The target is a blue (type 1) copper domain-containing protein from Pseudomonadota. Its binding site consists mostly of loops, with a short helical stretch, and the binder is an antibody Fv.

Target: MLFFIFHNFAKKTMKKVILFVVSLMLATSLAYAKKPHGPKAIEVKVSVGTQDGKMQFIPNNLTFKRGNYYKLVITNPSSVDHYFTSDALATHVFTRKVEVMDSKGETIAEIHGSIHDMELKPGVSVAWYFFPMTKGKNLKLYCHKKGHEAHGMVGTIDIVGSLK

Starting design: VH: QVQLVQSGAEVKKPGASVKVSCKAFGYTFTDNWIHWVRQAPGQGLEWVGWIDPQNGNTNYAQKFQGRVTMTRDTSISTAYMELSRLRSDDTAVYYCARGDGTYFLLDIWGQGTMVTVSS VL: DIQMTQSPSSVSASVGDRVTIACRASESLNNLLNWYQQRPGKAPQLLIYAADTLASGVPSRFSGSGSGTDFTLTINSLQPEDFATYYCQQGLSLLLTFGGGTKLEIK

Folding the sequences together gives this model.
Amino acid sequence: MLFFIFHNFAKKTMKKVILFVVSLMLATSLAYAKKPHGPKAIEVKVSVGTQDGKMQFIPNNLTFKRGNYYKLVITNPSSVDHYFTSDALATHVFTRKVEVMDSKGETIAEIHGSIHDMELKPGVSVAWYFFPMTKGKNLKLYCHKKGHEAHGMVGTIDIVGSLK
Amino acid sequence: QVQLVQSGAEVKKPGASVKVSCKAFGYTFTDNWIHWVRQAPGQGLEWVGWIDPQNGNTNYAQKFQGRVTMTRDTSISTAYMELSRLRSDDTAVYYCARGDGTYFLLDIWGQGTMVTVSS
Amino acid sequence: DIQMTQSPSSVSASVGDRVTIACRASESLNNLLNWYQQRPGKAPQLLIYAADTLASGVPSRFSGSGSGTDFTLTINSLQPEDFATYYCQQGLSLLLTFGGGTKLEIK
């Protein structure tokens, strides 16, 4: 139900936005060789869990600067289900999209909206595209799979920088 | 009473396979991981692998990768370990043990299953 | 893999003695180290977890200490029933590894 409501609202808004954006973009894209990449985001990588079975985020501290556009690539290289959970990150950024990727790095699903919690099965990667909006220090990151936080699967997120 | 009860002793020839069962009693089978640990006669403990009964996910020690398969049947609260292409140095007692998610400890052990591999 | 080294490999002691068994890890475990007791012909039993916490029903003559890479199991006032092999096990990685064991013989 919520997915259908969001999808219909987004379709109407996206038609208006697409008409505007397509008009601006047509002059720039017509003559170029195809590339699979759109406008560049700063790529940041993080693992949930490790290949050798440790309950860790690698790295366990992430820093984002306001005014930048980020692609946060979250990967589970382990054999254990892990969550990437941060209510605070979700409320401090504007999420453009989250892409779920297959083993070849191809997008197989695209999610729009504020994302607070993601469970990644073994071998899964996602890409979270966002703009940091609100400053914060020591924003909580953790895995809420039973026992993982108690085992030490925690991290912190800083959002820094002044908007110029 | 929380306990793990294993299947009986097995005698196998080189090249065969063995499947050991481990039935859980007195707790919710899918709440805890099951580890398999073996012990050759007169030797120490050697970790073989684990299974998460909730979803069937497994991980195996490198030396057993490709020869061991761990499965479970949640309807009868039973885990299984199958070791293929047996050789004489696979002769050991095979234990199942219940693991936790906080300390990665093994708090309840099965009684062990002796697997003898001889020509 | 996290390598675990136990010493000594065996020890003989008398009833009433104090016995100390060492365990060294190839990387820091913080306090995530567990000890097991295995009596002859029996399955191992959890003895100590989180380096220093006694499992339920374990007599107070057993104690554990250490953190990081170096850990110790101590038995004060050794009893005849303490004849067993003792194993340490790292709890940092789900790819479990055990020490080689220390066989305690009572004279």

All structures, and every verdict on whether a mutation helped, hurt or preserved binding, came from computation rather than experiment. Numbering is sequential along each chain; antibody residues are marked VH or VL, and unmarked residues are the target's.

## Variant 1

VH F104W + VL L95Y enlarged a CDR-H3 ring lying against Met55 and His151 and a CDR-L3 leucine resting on Asp52. Predicted recognition deteriorated sharply. No reliable complex emerged, perhaps because the added bulk did not fit at one or both positions.

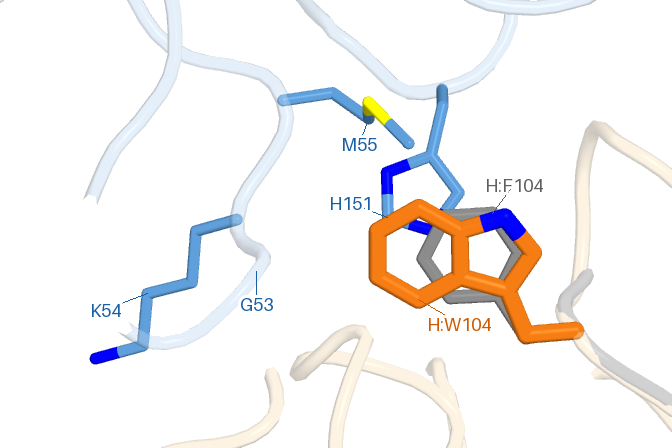
VH F104W is overlaid on the earlier pose, with the old side chain gray, the new one orange, and target Gly53, Lys54, Met55 and His151 blue. Throughout, dashed lines are the polar contacts of just the one model drawn; the text follows the consensus of the predictions, so the two can differ.

## Variant 2

VH T102A + VL N30S shortened a threonine grazing Gly147, Ala150 and His151 and an asparagine without a steady partner. The pair seemed strongly unfavorable to modelled binding. The Fv could not be placed confidently, which such slight original contacts did not explain.

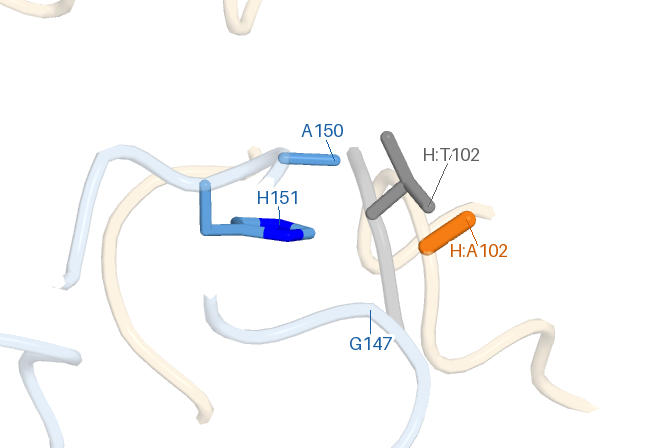
VH T102A is shown with Gly147, Ala150 and His151.

## Variant 3

VH N57V + VH F104V replaced an asparagine hydrogen-bonded to Asp81 and the ring against Met55 and His151. The Fv was predicted to bind far worse. Its pose became uncertain, plausibly because valine offers neither a polar group nor a broad aromatic face.

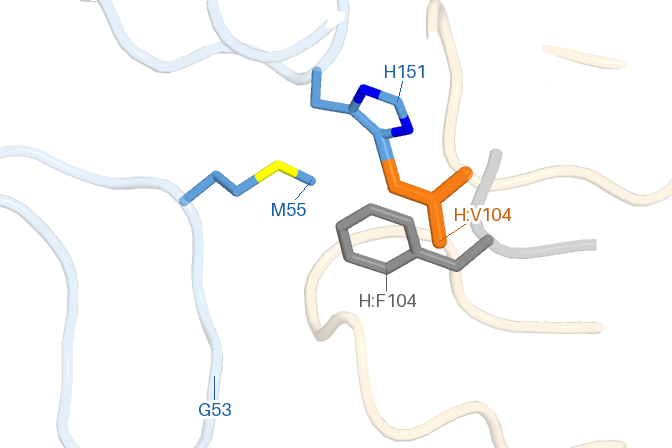
VH F104V is shown with Gly53, Met55 and His151.

## Variant 4

VH W33F trimmed the CDR-H1 aromatic resting on Val80. The Fv ended up binding better in the prediction, and this became the working design. Phenylalanine still met Val80, suggesting that a single ring suited this small hydrophobic patch.

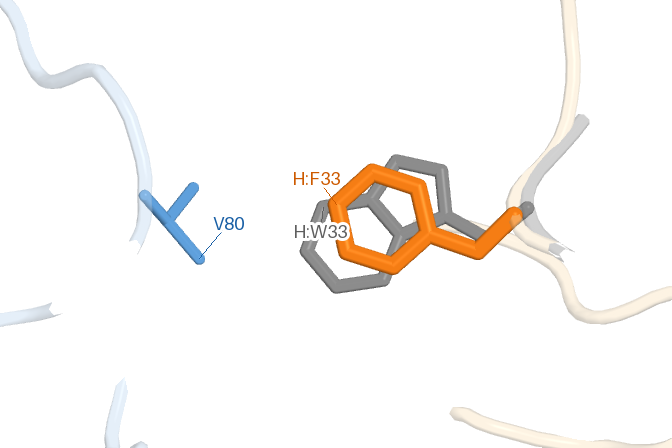
VH W33F is shown beside Val80.

## Variant 5

VL S93K replaced a CDR-L3 serine hydrogen-bonded to the Asp52 backbone. Computed affinity showed a large loss against the working design. No dependable pose remained; lysine was probably too long to keep that bond, and nearby Lys54 may have repelled it.

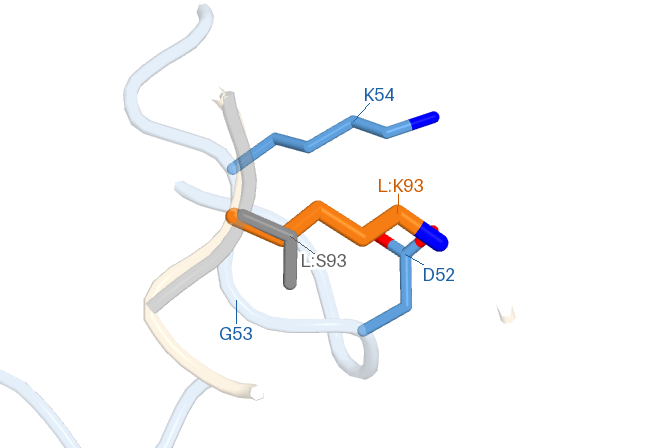
VL S93K is overlaid on the earlier pose near Asp52, Gly53 and Lys54.

## Variant 6

VH Y103W + VL E27A changed a tyrosine brushing His151 and the glutamate salt-bridged to Lys54. Recognition was expected to deteriorate severely. The arrangement of the complex was unresolved. Losing the charge pair was a likely cause, though the larger ring could have contributed.

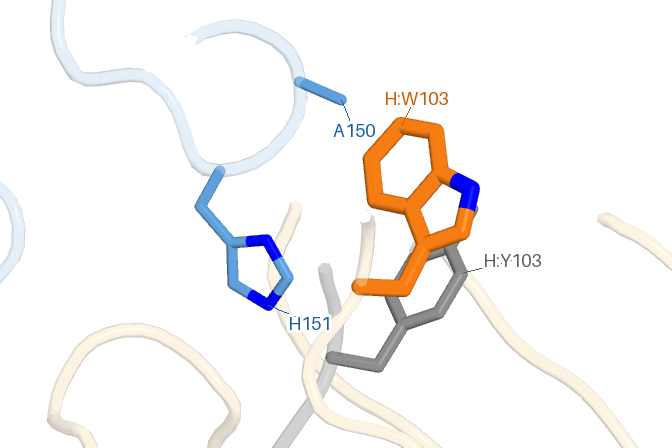
VH Y103W is shown with Ala150 and His151.

## Variant 7

VH W50H + VH T102S altered the tryptophan covering Ser79 and Val80 and the threonine now resting on Ala150. Together they appeared highly unfavorable to predicted binding. No convincing pose was found, possibly because both mutations removed nonpolar surface.

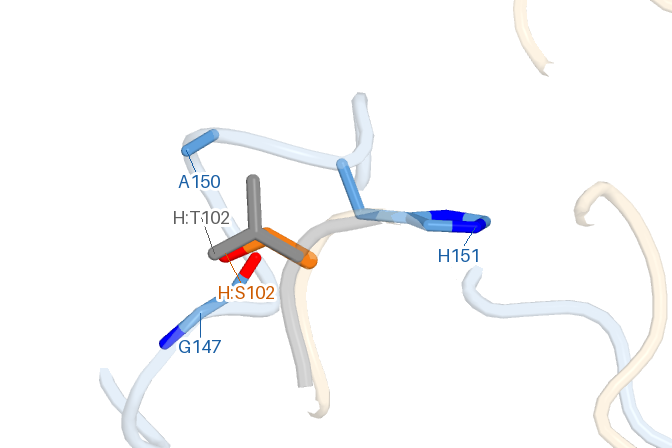
VH T102S is overlaid on the earlier pose near Gly147, Ala150 and His151.

## Variant 8

VH N59H + VL L32N exchanged an asparagine that touched and hydrogen-bonded to Ser79 and a leucine against His151. The modelled Fv bound much worse. Its placement was unreliable; histidine may have crowded Ser79, or the polar asparagine may have covered His151 poorly.

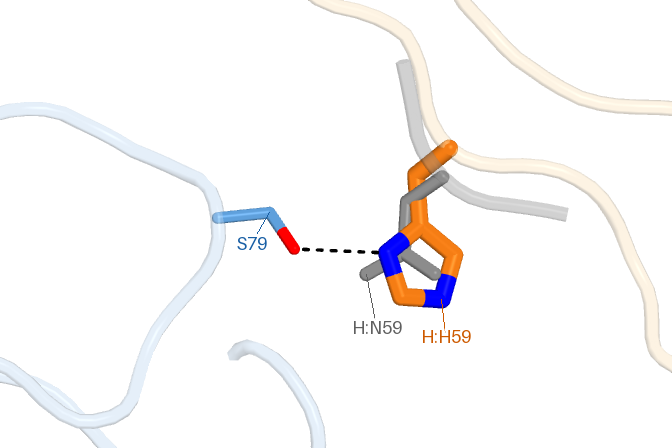
VH N59H is shown beside Ser79.

## Variant 9

VH G101W + VL D52S changed a CDR-H3 glycine skimming Lys146, Gly147, His148 and His151, and a CDR-L2 aspartate with no lasting contact. Predicted binding ended up better, and both mutations joined the working design. The tryptophan lay against Met55, Val80 and His148, while VL Ser52 found no steady partner. Filling unused space was the likelier explanation, although neither mutation was tested alone.

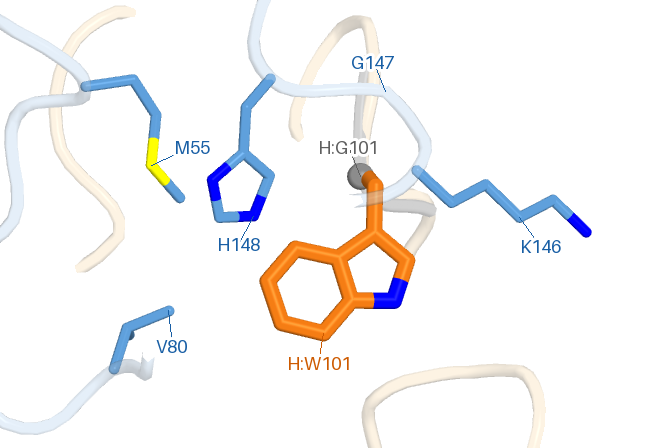
VH G101W is shown with Met55, Val80, Lys146 and His148.

## Variant 10

VL L94K replaced a leucine that lay against Gly53 and shared a backbone hydrogen bond with it. Afterward, predicted affinity fell steeply. No trustworthy pose remained, suggesting that a long, charged side chain disturbed the close approach of the two backbones.

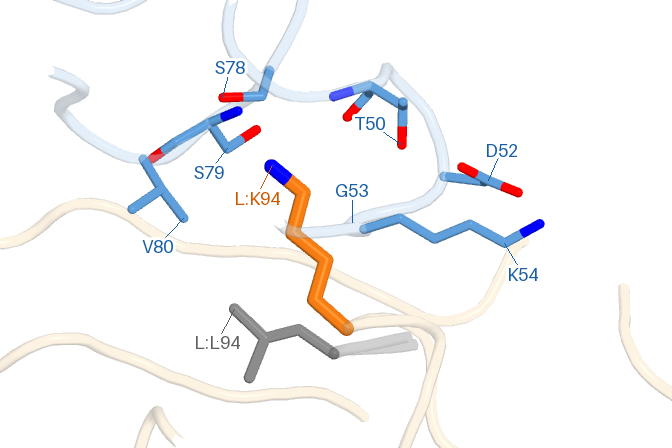
VL L94K is overlaid on the earlier pose near Asp52, Gly53, Lys54 and Ser79.

## Variant 11

VH W101G + VL L95R removed the ring contacting Met55, Val80 and His148 and replaced the leucine on Asp52. Modelled recognition deteriorated. Glycine again only skimmed the target, arginine kept the Asp52 contact, and VH Phe33 regained contact with Val80. The lost tryptophan packing probably mattered, though arginine may have carried its own cost.

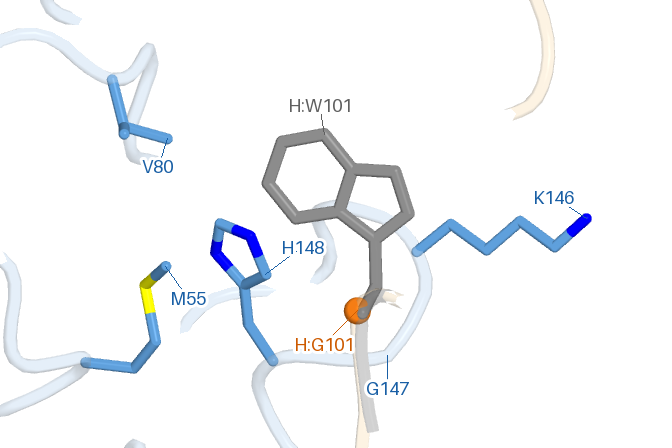
VH W101G is shown with Met55, Val80, Lys146 and His148.

## Variant 12

VH F104Y + VL L95H changed the ring on Met55 and His151 and the leucine on Asp52. The pair seemed inconsequential for predicted binding and was not carried forward. Both positions kept their packing, tyrosine hydrogen-bonded to the Gly53 backbone, VL His95 and VL Leu94 made backbone bonds with Asp52, and VL Ser93 met Lys54. The cost of stripping water from polar groups may have offset these additions.

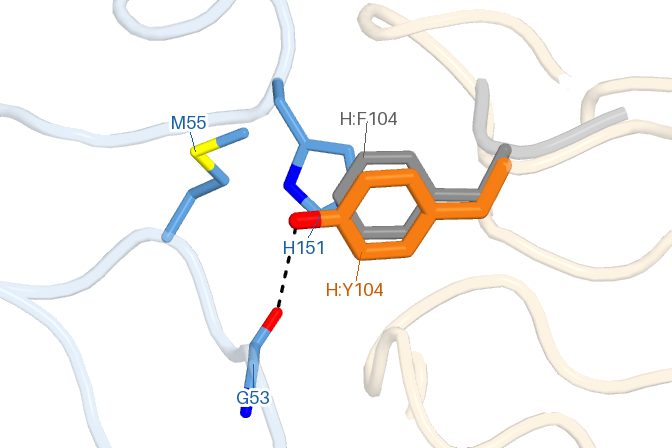
VH F104Y is shown with Gly53, Met55 and His151.

## Variant 13

VH Q54Y + VL G91L enlarged a glutamine grazing Lys145 and a glycine whose backbone hydrogen-bonded to His151. The Fv was expected to bind far worse. Its position became uncertain, perhaps because leucine obstructed the approach to His151, although the tyrosine could also have interfered.

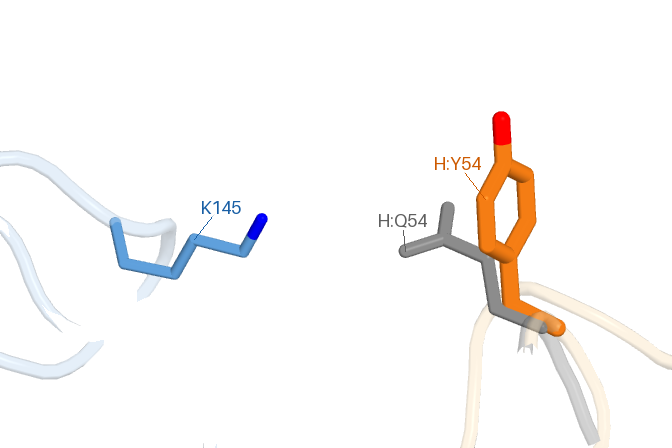
VH Q54Y is overlaid on the earlier pose near Lys145.

## Variant 14

VH Y103N + VL L92T shrank the tyrosine brushing His151 and a leucine against Lys54. The Fv ended up with weaker computed binding. Asparagine still brushed His151, but threonine only grazed Gly53, Lys54 and His151, making lost packing along the lysine a plausible cause.

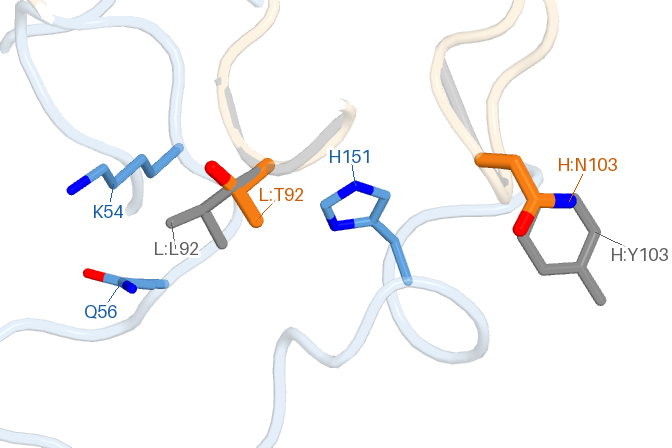
VH Y103N + VL L92T is shown with Lys54, Gln56 and His151.

## Variant 15

VH N57W + VL E27Q replaced an asparagine now lightly touching Ser79, Asp81 and Pro122, and the glutamate paired with Lys54. The variant showed a large loss of predicted affinity. No clear pose emerged; neutral glutamine could not keep the salt bridge, and tryptophan may have been too bulky.

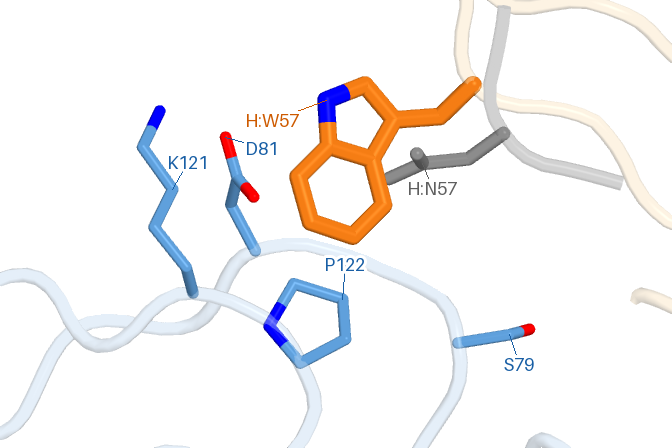
VH N57W is shown with Ser79, Asp81, Lys121 and Pro122.

## Variant 16

VH N59S + VH W101T shortened the asparagine bonded to Ser79 and the tryptophan against Met55, Val80 and His148. Predicted recognition improved, and both mutations were kept. Serine only grazed Ser79, while threonine hydrogen-bonded to the Lys146 backbone. That bond may have outweighed the lost packing, but the two mutations' contributions could not be separated.

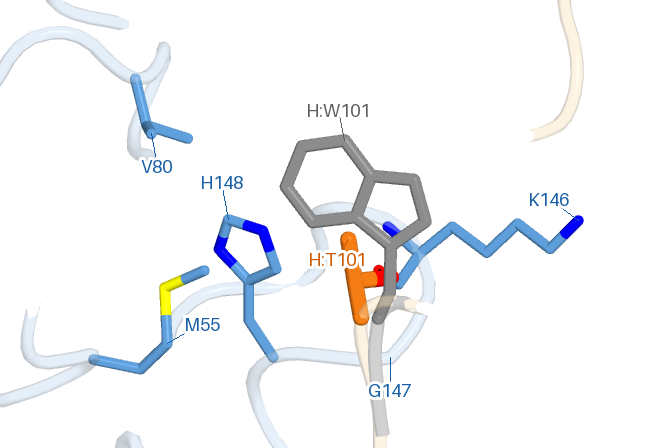
VH W101T is shown with Met55, Val80, Lys146 and His148.

## The final design

Variant 16 was the best overall, with far better predicted binding than the start and a confidently modelled interface. Relative to the start, it carried VH W33F + VH N59S + VH G101T + VL D52S.

Final design: VH: QVQLVQSGAEVKKPGASVKVSCKAFGYTFTDNFIHWVRQAPGQGLEWVGWIDPQNGNTSYAQKFQGRVTMTRDTSISTAYMELSRLRSDDTAVYYCARGDTTYFLLDIWGQGTMVTVSS VL: DIQMTQSPSSVSASVGDRVTIACRASESLNNLLNWYQQRPGKAPQLLIYAASTLASGVPSRFSGSGSGTDFTLTINSLQPEDFATYYCQQGLSLLLTFGGGTKLEIK

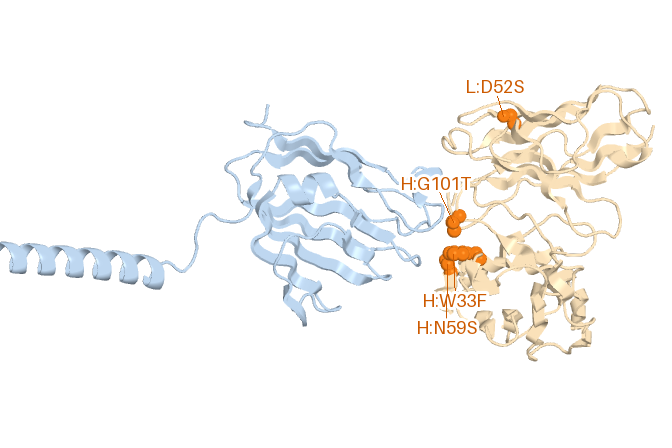
The whole complex is shown with the target pale blue, the Fv pale orange, and side chains that differ from the start as orange spheres.

## What the target wants

Since most mutations came in pairs, individual preferences remain inferences. Along the Asp52 to Lys54 loop, the predictions favored an acidic VL Glu27, a small hydrogen-bonding VL Ser93, and leucines at VL 92 and VL 94. Around Met55 and His151, they favored phenylalanine or tyrosine at VH 104, with nonpolar VL Leu32 and compact VL Gly91 meeting the histidine and VH Thr102 on neighboring Ala150.

The Ser79 to Asp81 loop was best served by VH Trp50 for packing, VH Asn55 and VH Asn57 for hydrogen bonds, and the smaller phenylalanine at VH 33. At VH 101, designs with a side chain fared better than those with glycine, and the best combined a hydrogen-bonding threonine with VH Ser59.

The predictions argued most directly against lysine at VL 93 or VL 94. They also disfavored variants that neutralized VL Glu27, shrank VH Trp50 or VH Thr102, enlarged VL Gly91, or put valine or tryptophan at VH 57 or VH 104.